# Side-chain preferences of an antibody Fv against RatA

The site on RatA, the ribosome-associated toxin of the bacterial RatAB module, poses a mixed chemical problem. A binder must cover a loop bearing proline and tryptophan, satisfy exposed backbone groups, and accommodate both acidic and basic side chains nearby. All structures and outcomes here are computed, and none is measured in a laboratory.

Target sequence: MTEIHRSAQVPYGAAQMYALVTDVASYPQFLPWCDNVEVLQESDAEVQARVSLAVGKLHQHFTTRNRLQPYDSVVMELVEGPFKHLTGFWKFQPLDAGCHVSLDMRFEFKNTLTRLALGGPFNKFANTLMDAFIQRAHDMYG

Starting Fv: VH: QVQLVQSGAEVKKPGASVKVSCKASGYNFVSYVYNWVRQAPGQGLEWMGEIDPDDGETYYDEKFQGRVTMTRDTSISTAYMELSRLRSDDTAVYYCARSFGGIPGMPMYWGQGTTVTVSS VL: DIQMTQSPSFLSASVGDRVTITCRASQSIGKSLAWYQQKPEKAPKRLIYKAKQPESGVPSRFSGSGSGTEFTLTISSLQPEDFATYYCQQYYGGPWTFGQGTKLEIK

Folding the sequences together gives this model.
């Protein structure tokens, strides 16, 4: 089980940061590992999306269900993919000027072969994800 | 802010070795892959290899295999490239560069470059 | 190794011109291609990745296109600061090879 925790204070509001995280269709524009996102189901409370990752020859897909608490949090759970477990939790806490954004991720691959093939690349992706969202916020709102 | 600062210019004789340093600041050093790229005078960019500082794993272009060694010291956030048995055609500017989003082979942030001159 | 061939190697153009630089891969690389700009005595700067995704802060006159083996970088209206050398680089399979470069000079 791999656990990742990243957080940052940004000069943008919680609603602005929530909007970036929940706009999954835009992910290929600024997440370098992300080749495509297919929205399978969408409502005010939930988004199901198939995320395609591509780095050179390495291609992988997984599907998540994202449960939404508007402007407050997003809970990401695995539906299908090369993981035994995958969960993510985004939290957006308003500050006087901006917000405090945090991401908690936990994951474990299905088996040793999958872990050996995907573990390094996915670990790098997960550890740099917050940096990519902060840069996107600067591009969009700065 | 992301910054990569390389060691100063070097003048070497054929047969010697050179070790160039690249100090990173402004981010988590071990989260990214570091590339080394050189450029001979008036020539194009030549990728030499990379190091993942998390585990020290390296990958070299075959042209440099056996002559290049890439290392790091995580306690001071510094990557190193050593090139041995220098020849005159190793005269070049040597760049270190950090990957984007942890993707190998896609340098985004570059050091200022280190000029290495090999002359008899 | 995957070889990257740029054309032209040298290009002379005027401010305001539209310029196209091509890059050909020796095998399919999908969209795993980046474009760099290098000015004299400076480190390269990445302009585009994923064949056509611009980096933050890159002017809109720069655009990339292509997939597979054929790629282009287009500058829609040259500005004085665009005279530089341009490189493509594949990141599909190691080693991460660069094209030989295209030097763009003022006419």
């Amino acid at each position: 089980m791999t656990e990742i925790h990243r957080s940052a204070q940004v000069p943008y509001g919680a609603a602005q940061m929530y909007a970036l995280v929940t706009d999954v269709a835009s992910y290929p524009q600024f997440l370098p590992w992300c080749d495509n996102v297919e929205v399978l189901q969408e409502s005010d409370a939930e988004v199901q999306a198939r995320v395609s990752l591509a780095v050179g020859k390495l291609h992988q897909h997984f599907t998540t269900r994202n449960r939404l608490q508007p402007y407050d949090s997003v809970v990401m759970e695995l539906v299908e993919g090369p993981f035994k477990h995958l969960t993510g939790f985004w939290k957006f806490q308003p500050l006087d000027a901006g917000c405090h954004v945090s991401l908690d991720m936990r994951f474990e691959f299905k088996n040793t072969l999958t872990r050996l093939a995907l573990g390094g690349p996915f670990n790098k992706f997960a550890n740099t994800l917050m940096d990519a969202f902060i840069q996107r916020a600067h591009d969009m709102y700065g | 802010q992301v910054q990569l600062v390389q060691s100063g210019a070097e003048v070497k004789k054929p047969g010697a070795s050179v070790k160039v340093s690249c100090k990173a600041s402004g981010y988590n050093f071990v989260s990214y892959v570091y590339n080394w790229v050189r450029q001979a005078p008036g020539q194009g960019l030549e990728w030499m290899g990379e190091i993942d500082p998390d585990d020290g794993e390296t990958y070299y272009d075959e042209k440099f295999q056996g002559r290049v060694t890439m290392t790091r010291d995580t306690s001071i956030s510094t990557a190193y490239m050593e090139l041995s048995r220098l020849r005159s055609d190793d005269t070049a500017v040597y760049y270190c560069a950090r990957s984007f989003g942890g993707i190998p082979g896609m340098p985004m942030y570059w050091g200022q470059g280190t000029t290495v001159t090999v002359s008899s | 190794d995957i070889q990257m061939t740029q054309s032209p190697s040298f290009l002379s153009a005027s401010v305001g011109d539209r310029v196209t630089i091509t890059c050909r891969a020796s095998q399919s690389i999908g969209k795993s291609l980046a474009w760099y700009q290098q000015k004299p005595e400076k480190a390269p700067k990445r302009l585009i990745y994923k064949a056509k995704q611009p980096e933050s802060g890159v002017p809109s006159r720069f655009s990339g296109s292509g997939s597979g083996t054929e790629f282009t970088l287009t500058i829609s209206s040259l500005q004085p600061e665009d005279f530089a050398t341009y490189y493509c680089q594949q990141y599909y399979g190691g080693p991460w090879t660069f094209g030989q470069g295209t030097k763009l000079e003022i006419k």

Numbering is sequential along each chain and follows no antibody scheme. Each mutant is built on and compared with the template, the best design so far, which is initially the starting Fv.

## CDR-H3 and the light-chain loops

The heavy-chain G101L mutant is predicted to bind far less tightly than the template. In CDR-H3, G101 hydrogen-bonds through its backbone to target T128, whereas the mutant cannot be placed reliably on RatA. Leucine may lack room here, or may disfavor a backbone shape available to glycine.

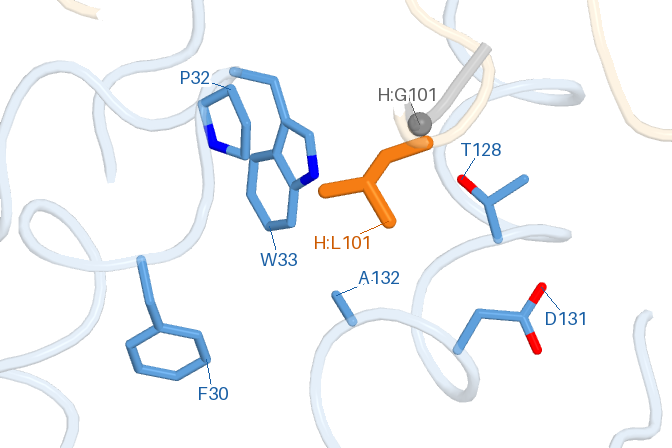
Heavy-chain G101L near target P32, W33 and T128, with the old side chain gray, the new one orange and target residues blue. Only one of the repeated predictions is pictured each time, with dashes for its possible hydrogen bonds; some don't hold up in repeat predictions, and the text doesn't count them.

Light-chain S56K amounts to a large downgrade in predicted binding. This CDR-L2 serine hydrogen-bonds to target D139. Lysine could in principle pair with that carboxylate, but no dependable binding mode emerges, suggesting that a short polar group suits the spot better than a long charged one.

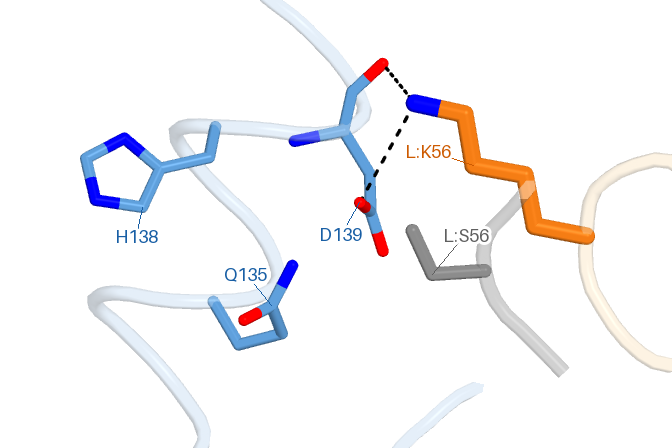
Light-chain S56K beside target Q135, H138 and D139.

The computed effect of light-chain K50W on binding is a large reduction. From CDR-L2, K50 hydrogen-bonds to the backbone of target P28, L31 and C34 and lies against P32. The mutant's placement is uncertain, probably because a rigid indole cannot reproduce the several hydrogen bonds of an ammonium group.

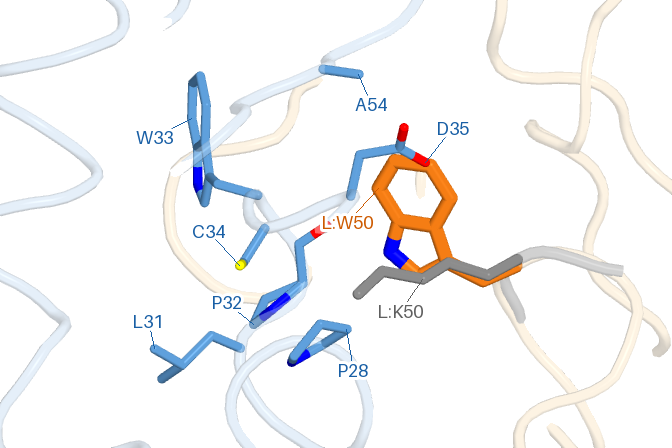
Light-chain K50W laid onto the template's pose, near target P28, L31, P32 and C34.

The light-chain S32R mutant is expected to bind much more weakly than the template. This CDR-L1 serine only grazes target G56, and the arginine version has no well-defined pose. With so little contact to lose, the added bulk or charge is the likelier cause.

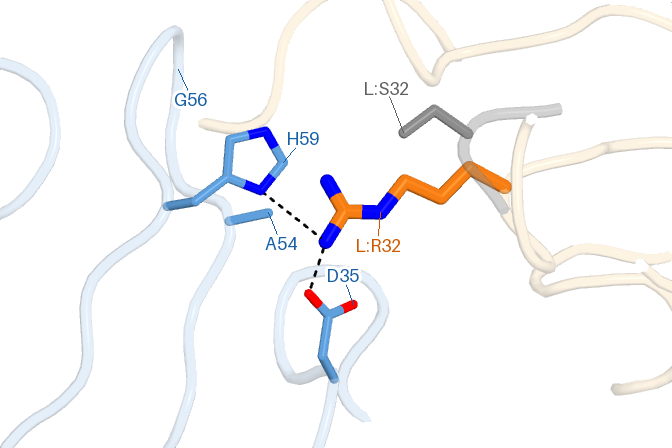
Light-chain S32R near target D35, A54 and G56.

## Heavy-chain packing residues

Heavy-chain F100A is a major downgrade to modelled binding. The CDR-H3 phenylalanine rests on target P32, and with alanine the complex is no longer predicted with confidence. A methyl group may be too little to cover the proline or to support the loop's shape.

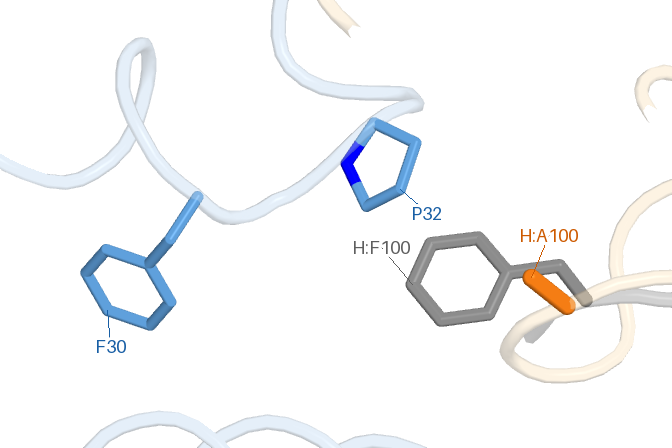
Heavy-chain F100A beside target F30 and P32.

The predicted effect of heavy-chain I103V is a steep drop in binding. In CDR-H3, I103 fits against a hydrophobic patch formed by target P32, W33 and V55. Valine is only one carbon smaller yet yields no reliable pose, which suggests that the patch needs isoleucine's full reach.

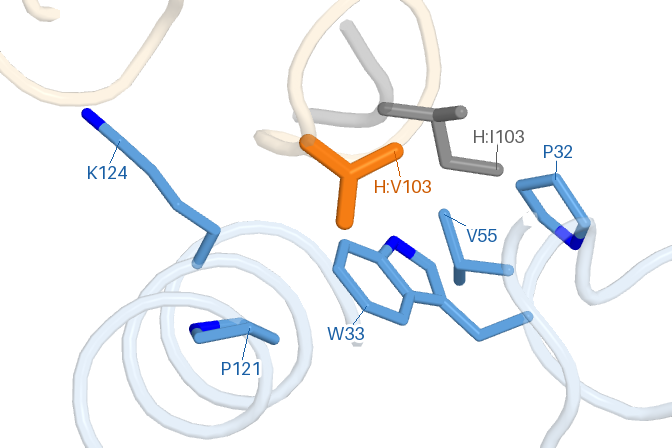
Heavy-chain I103V laid onto the template's pose, near target P32, W33 and V55.

The heavy-chain Y32R mutant is computed to bind far less tightly than the template. This CDR-H1 tyrosine lies against target T128 and hydrogen-bonds to D131. Arginine complements the aspartate's charge but leaves the docking uncertain, perhaps because it lacks the ring that both packs and positions a hydrogen-bond donor.

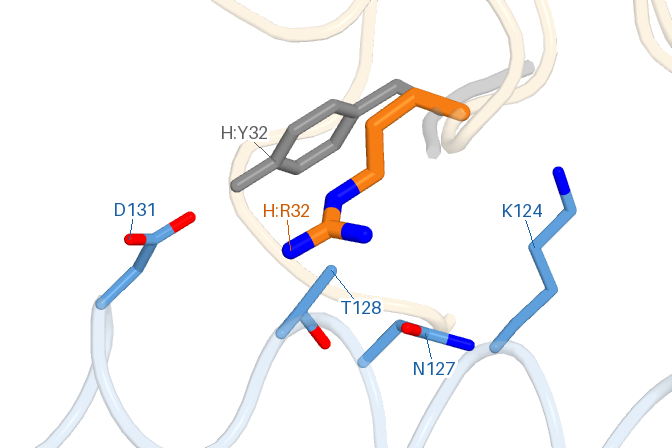
Heavy-chain Y32R laid onto the template's pose, near target T128 and D131.

## The edges of the interface

Light-chain Y91H counts as a downgrade to predicted binding. The CDR-L3 tyrosine makes only marginal contact with target G56, and the mutant has no trustworthy placement. The direct contacts do not explain the loss.

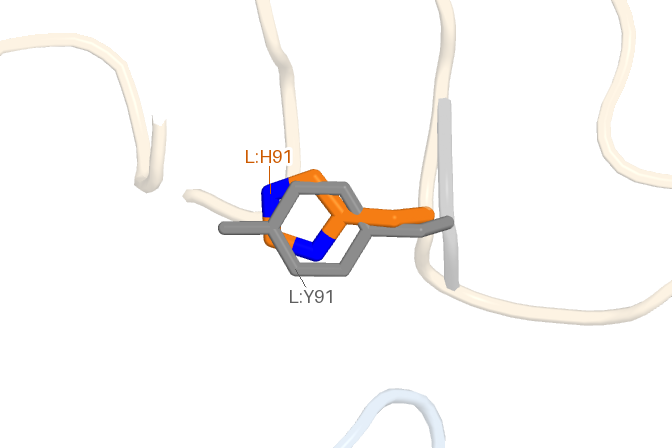
Light-chain Y91H laid onto the template's pose, with no target residue close enough to be drawn.

The modelled effect of heavy-chain S31H on binding is an improvement. In CDR-H1, serine merely brushes target K124, N127 and T128, whereas histidine packs against N127 and hydrogen-bonds to it. The larger polar ring appears to span a gap that serine leaves open. This mutant becomes the template.

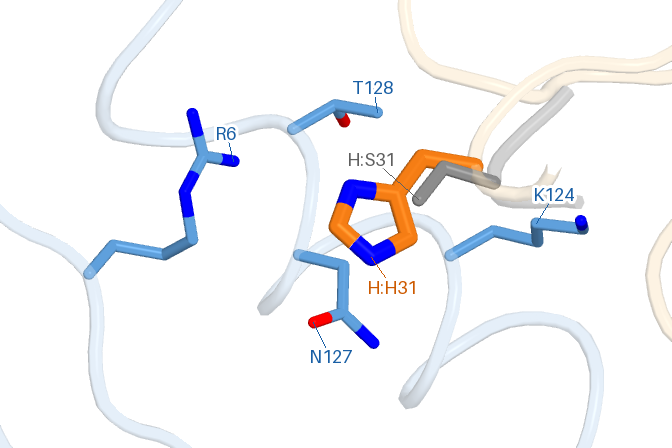
Heavy-chain S31H near target K124, N127 and T128.

The light-chain K31Y mutant is predicted to bind far less tightly than the new template. This CDR-L1 lysine sits just within reach of target D35, and tyrosine leaves the binding mode unresolved. Opposite charges attract without close packing, so the lysine may contribute more than its slight contact implies.

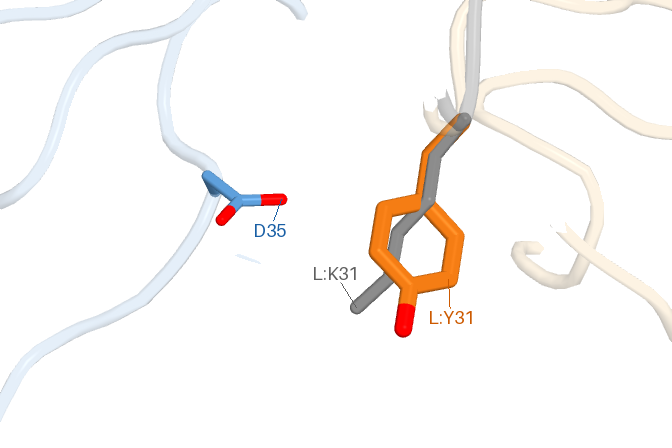
Light-chain K31Y laid onto the template's pose, beside target D35.

Light-chain G93D represents an upgrade to computed binding. The CDR-L3 glycine has no consistent contact with RatA, while aspartate lies against target K57 and forms a salt bridge with it. That charge pair plausibly accounts for the gain, and the mutation joins heavy-chain S31H in the template.

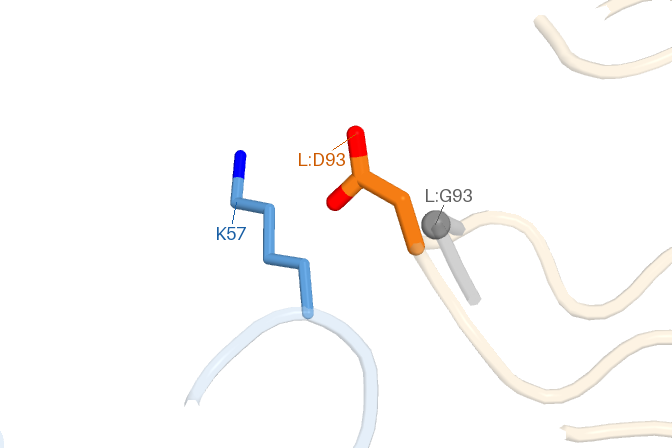
Light-chain G93D beside target K57.

## Around target P32 and K124

The predicted effect of heavy-chain F100P on binding is a large improvement. Proline keeps the contact with target P32, and heavy-chain I103 regains the packing against target V55 seen in the starting Fv. Since alanine fares poorly here, smaller size alone is an unlikely explanation. Proline may instead preserve nonpolar contact while holding CDR-H3 in a favorable shape. The mutation is carried forward.

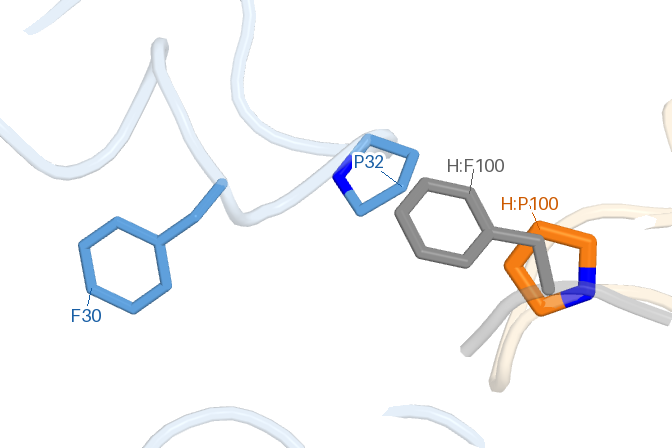
Heavy-chain F100P beside target F30 and P32.

The heavy-chain D52W mutant is expected to bind much less tightly than the template. The CDR-H2 aspartate forms a salt bridge with target K124. Tryptophan instead packs against target G120, P121 and K124, while heavy-chain D54 takes over the salt bridge. Neither the added surface nor the substitute charge pair seems to make up for the original one.

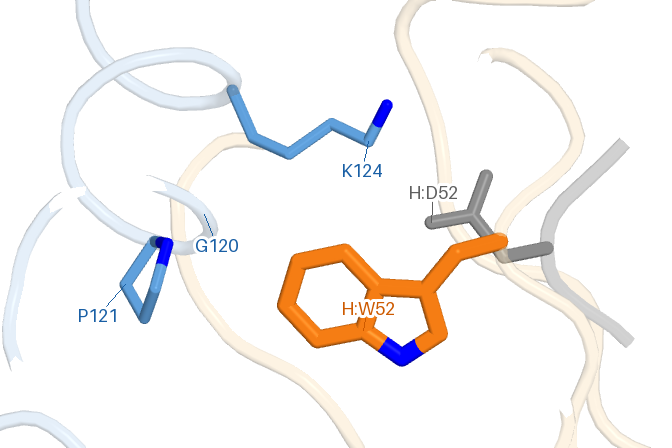
Heavy-chain D52W near target G120, P121 and K124.

Heavy-chain G102N is a severe downgrade to predicted binding. This CDR-H3 glycine skims target V55, P121, K124 and F125, whereas asparagine presses against W33, K124 and F125. The closer contact may come at the cost of burying a polar amide among aromatic rings, or of straining the loop.

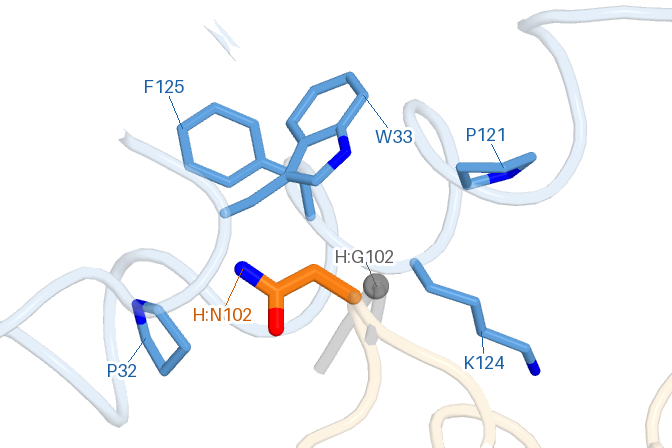
Heavy-chain G102N near target W33, K124 and F125.

## Along the target's C-terminal helix

The computed effect of heavy-chain Y109H on binding is neutral. This CDR-H3 tyrosine scarcely reaches target Q135, and histidine makes no persistent contact, so little appears to depend on that interaction. The template keeps tyrosine.

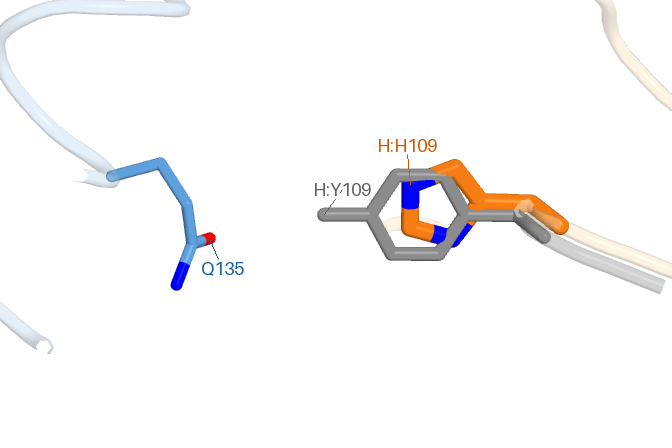
Heavy-chain Y109H beside target Q135.

The heavy-chain Y32T mutant is predicted to bind far more weakly than the template. Threonine gives up tyrosine's packing with target T128 and its hydrogen bond to D131, and only grazes K124. Heavy-chain Y27 picks up a hydrogen bond to target D131, but heavy-chain P100 loses contact with target P32. Together with Y32R, this suggests that the tyrosine ring helps seat the heavy chain.

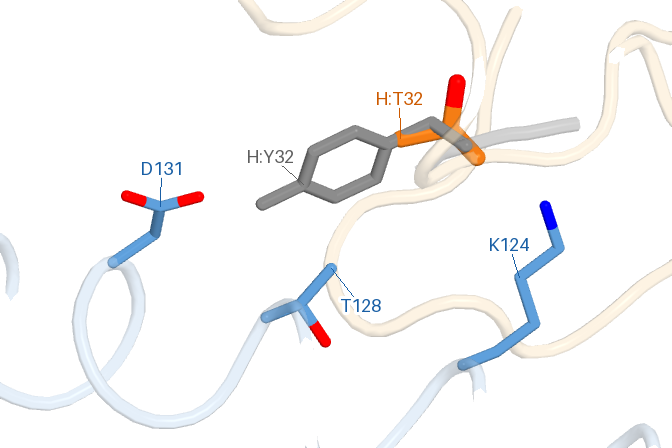
Heavy-chain Y32T near target K124, T128 and D131.

Light-chain S56T can be regarded as neutral for predicted binding. In the current template, serine rests against target D139, and threonine keeps that contact while adding a hydrogen bond. Unlike lysine, it retains a short hydroxyl-bearing side chain, which may be why it is tolerated. The template keeps serine.

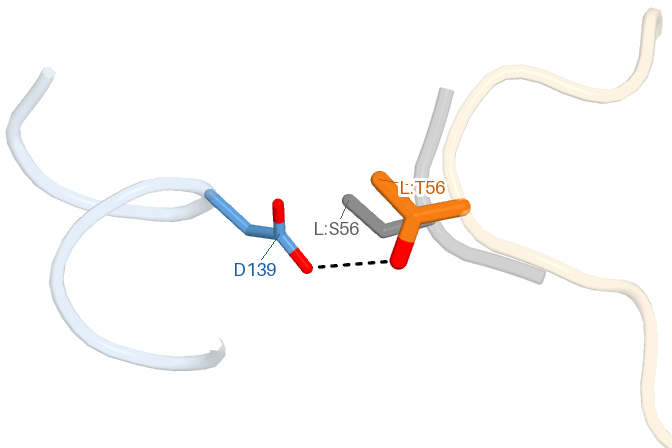
Light-chain S56T beside target D139.

## The interface as a whole

The best design carries heavy-chain S31H + heavy-chain F100P + light-chain G93D. It is predicted to bind far better than the starting Fv, and its interface is modelled with confidence.

Final Fv: VH: QVQLVQSGAEVKKPGASVKVSCKASGYNFVHYVYNWVRQAPGQGLEWMGEIDPDDGETYYDEKFQGRVTMTRDTSISTAYMELSRLRSDDTAVYYCARSPGGIPGMPMYWGQGTTVTVSS VL: DIQMTQSPSFLSASVGDRVTITCRASQSIGKSLAWYQQKPEKAPKRLIYKAKQPESGVPSRFSGSGSGTEFTLTISSLQPEDFATYYCQQYYDGPWTFGQGTKLEIK

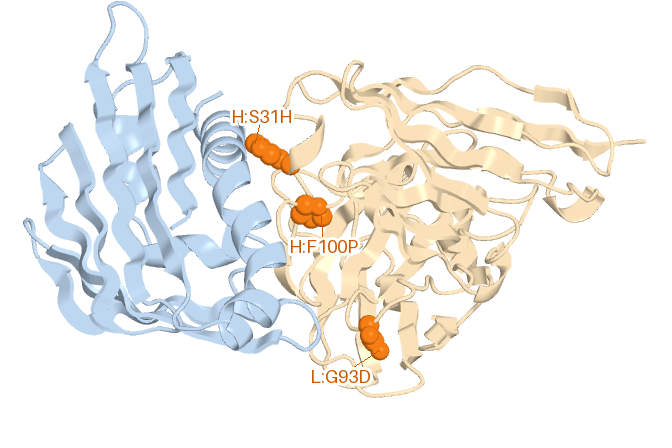
The whole final complex, with RatA pale blue, the Fv pale orange and the side chains that differ from the start as orange spheres.

At the loop around target P32, the predictions favor closely fitted nonpolar side chains backed by hydrogen bonds to the target's backbone. Heavy-chain P100 and I103 supply packing, while light-chain Y49 and K50 supply both. Along the helix, they favor heavy-chain Y32 against target T128 and D131, heavy-chain H31 against target N127, and serine or threonine at light-chain position 56 beside target D139. They also favor complementary charges, pairing heavy-chain D52 with target K124, light-chain D93 with target K57, and light-chain K31 with target D35, all salt bridges in the final model.

The predictions disfavor adding bulk at heavy-chain G101 and G102 or light-chain S32, shortening heavy-chain I103, and placing alanine at heavy-chain position 100. They likewise argue for keeping tyrosine at heavy-chain position 32 and light-chain position 91, and against trading charged contacts for aromatic rings. A nearby target acid is not by itself a reason to introduce lysine or arginine, since the modelled interface appears to reward charge only where the side chain also fits.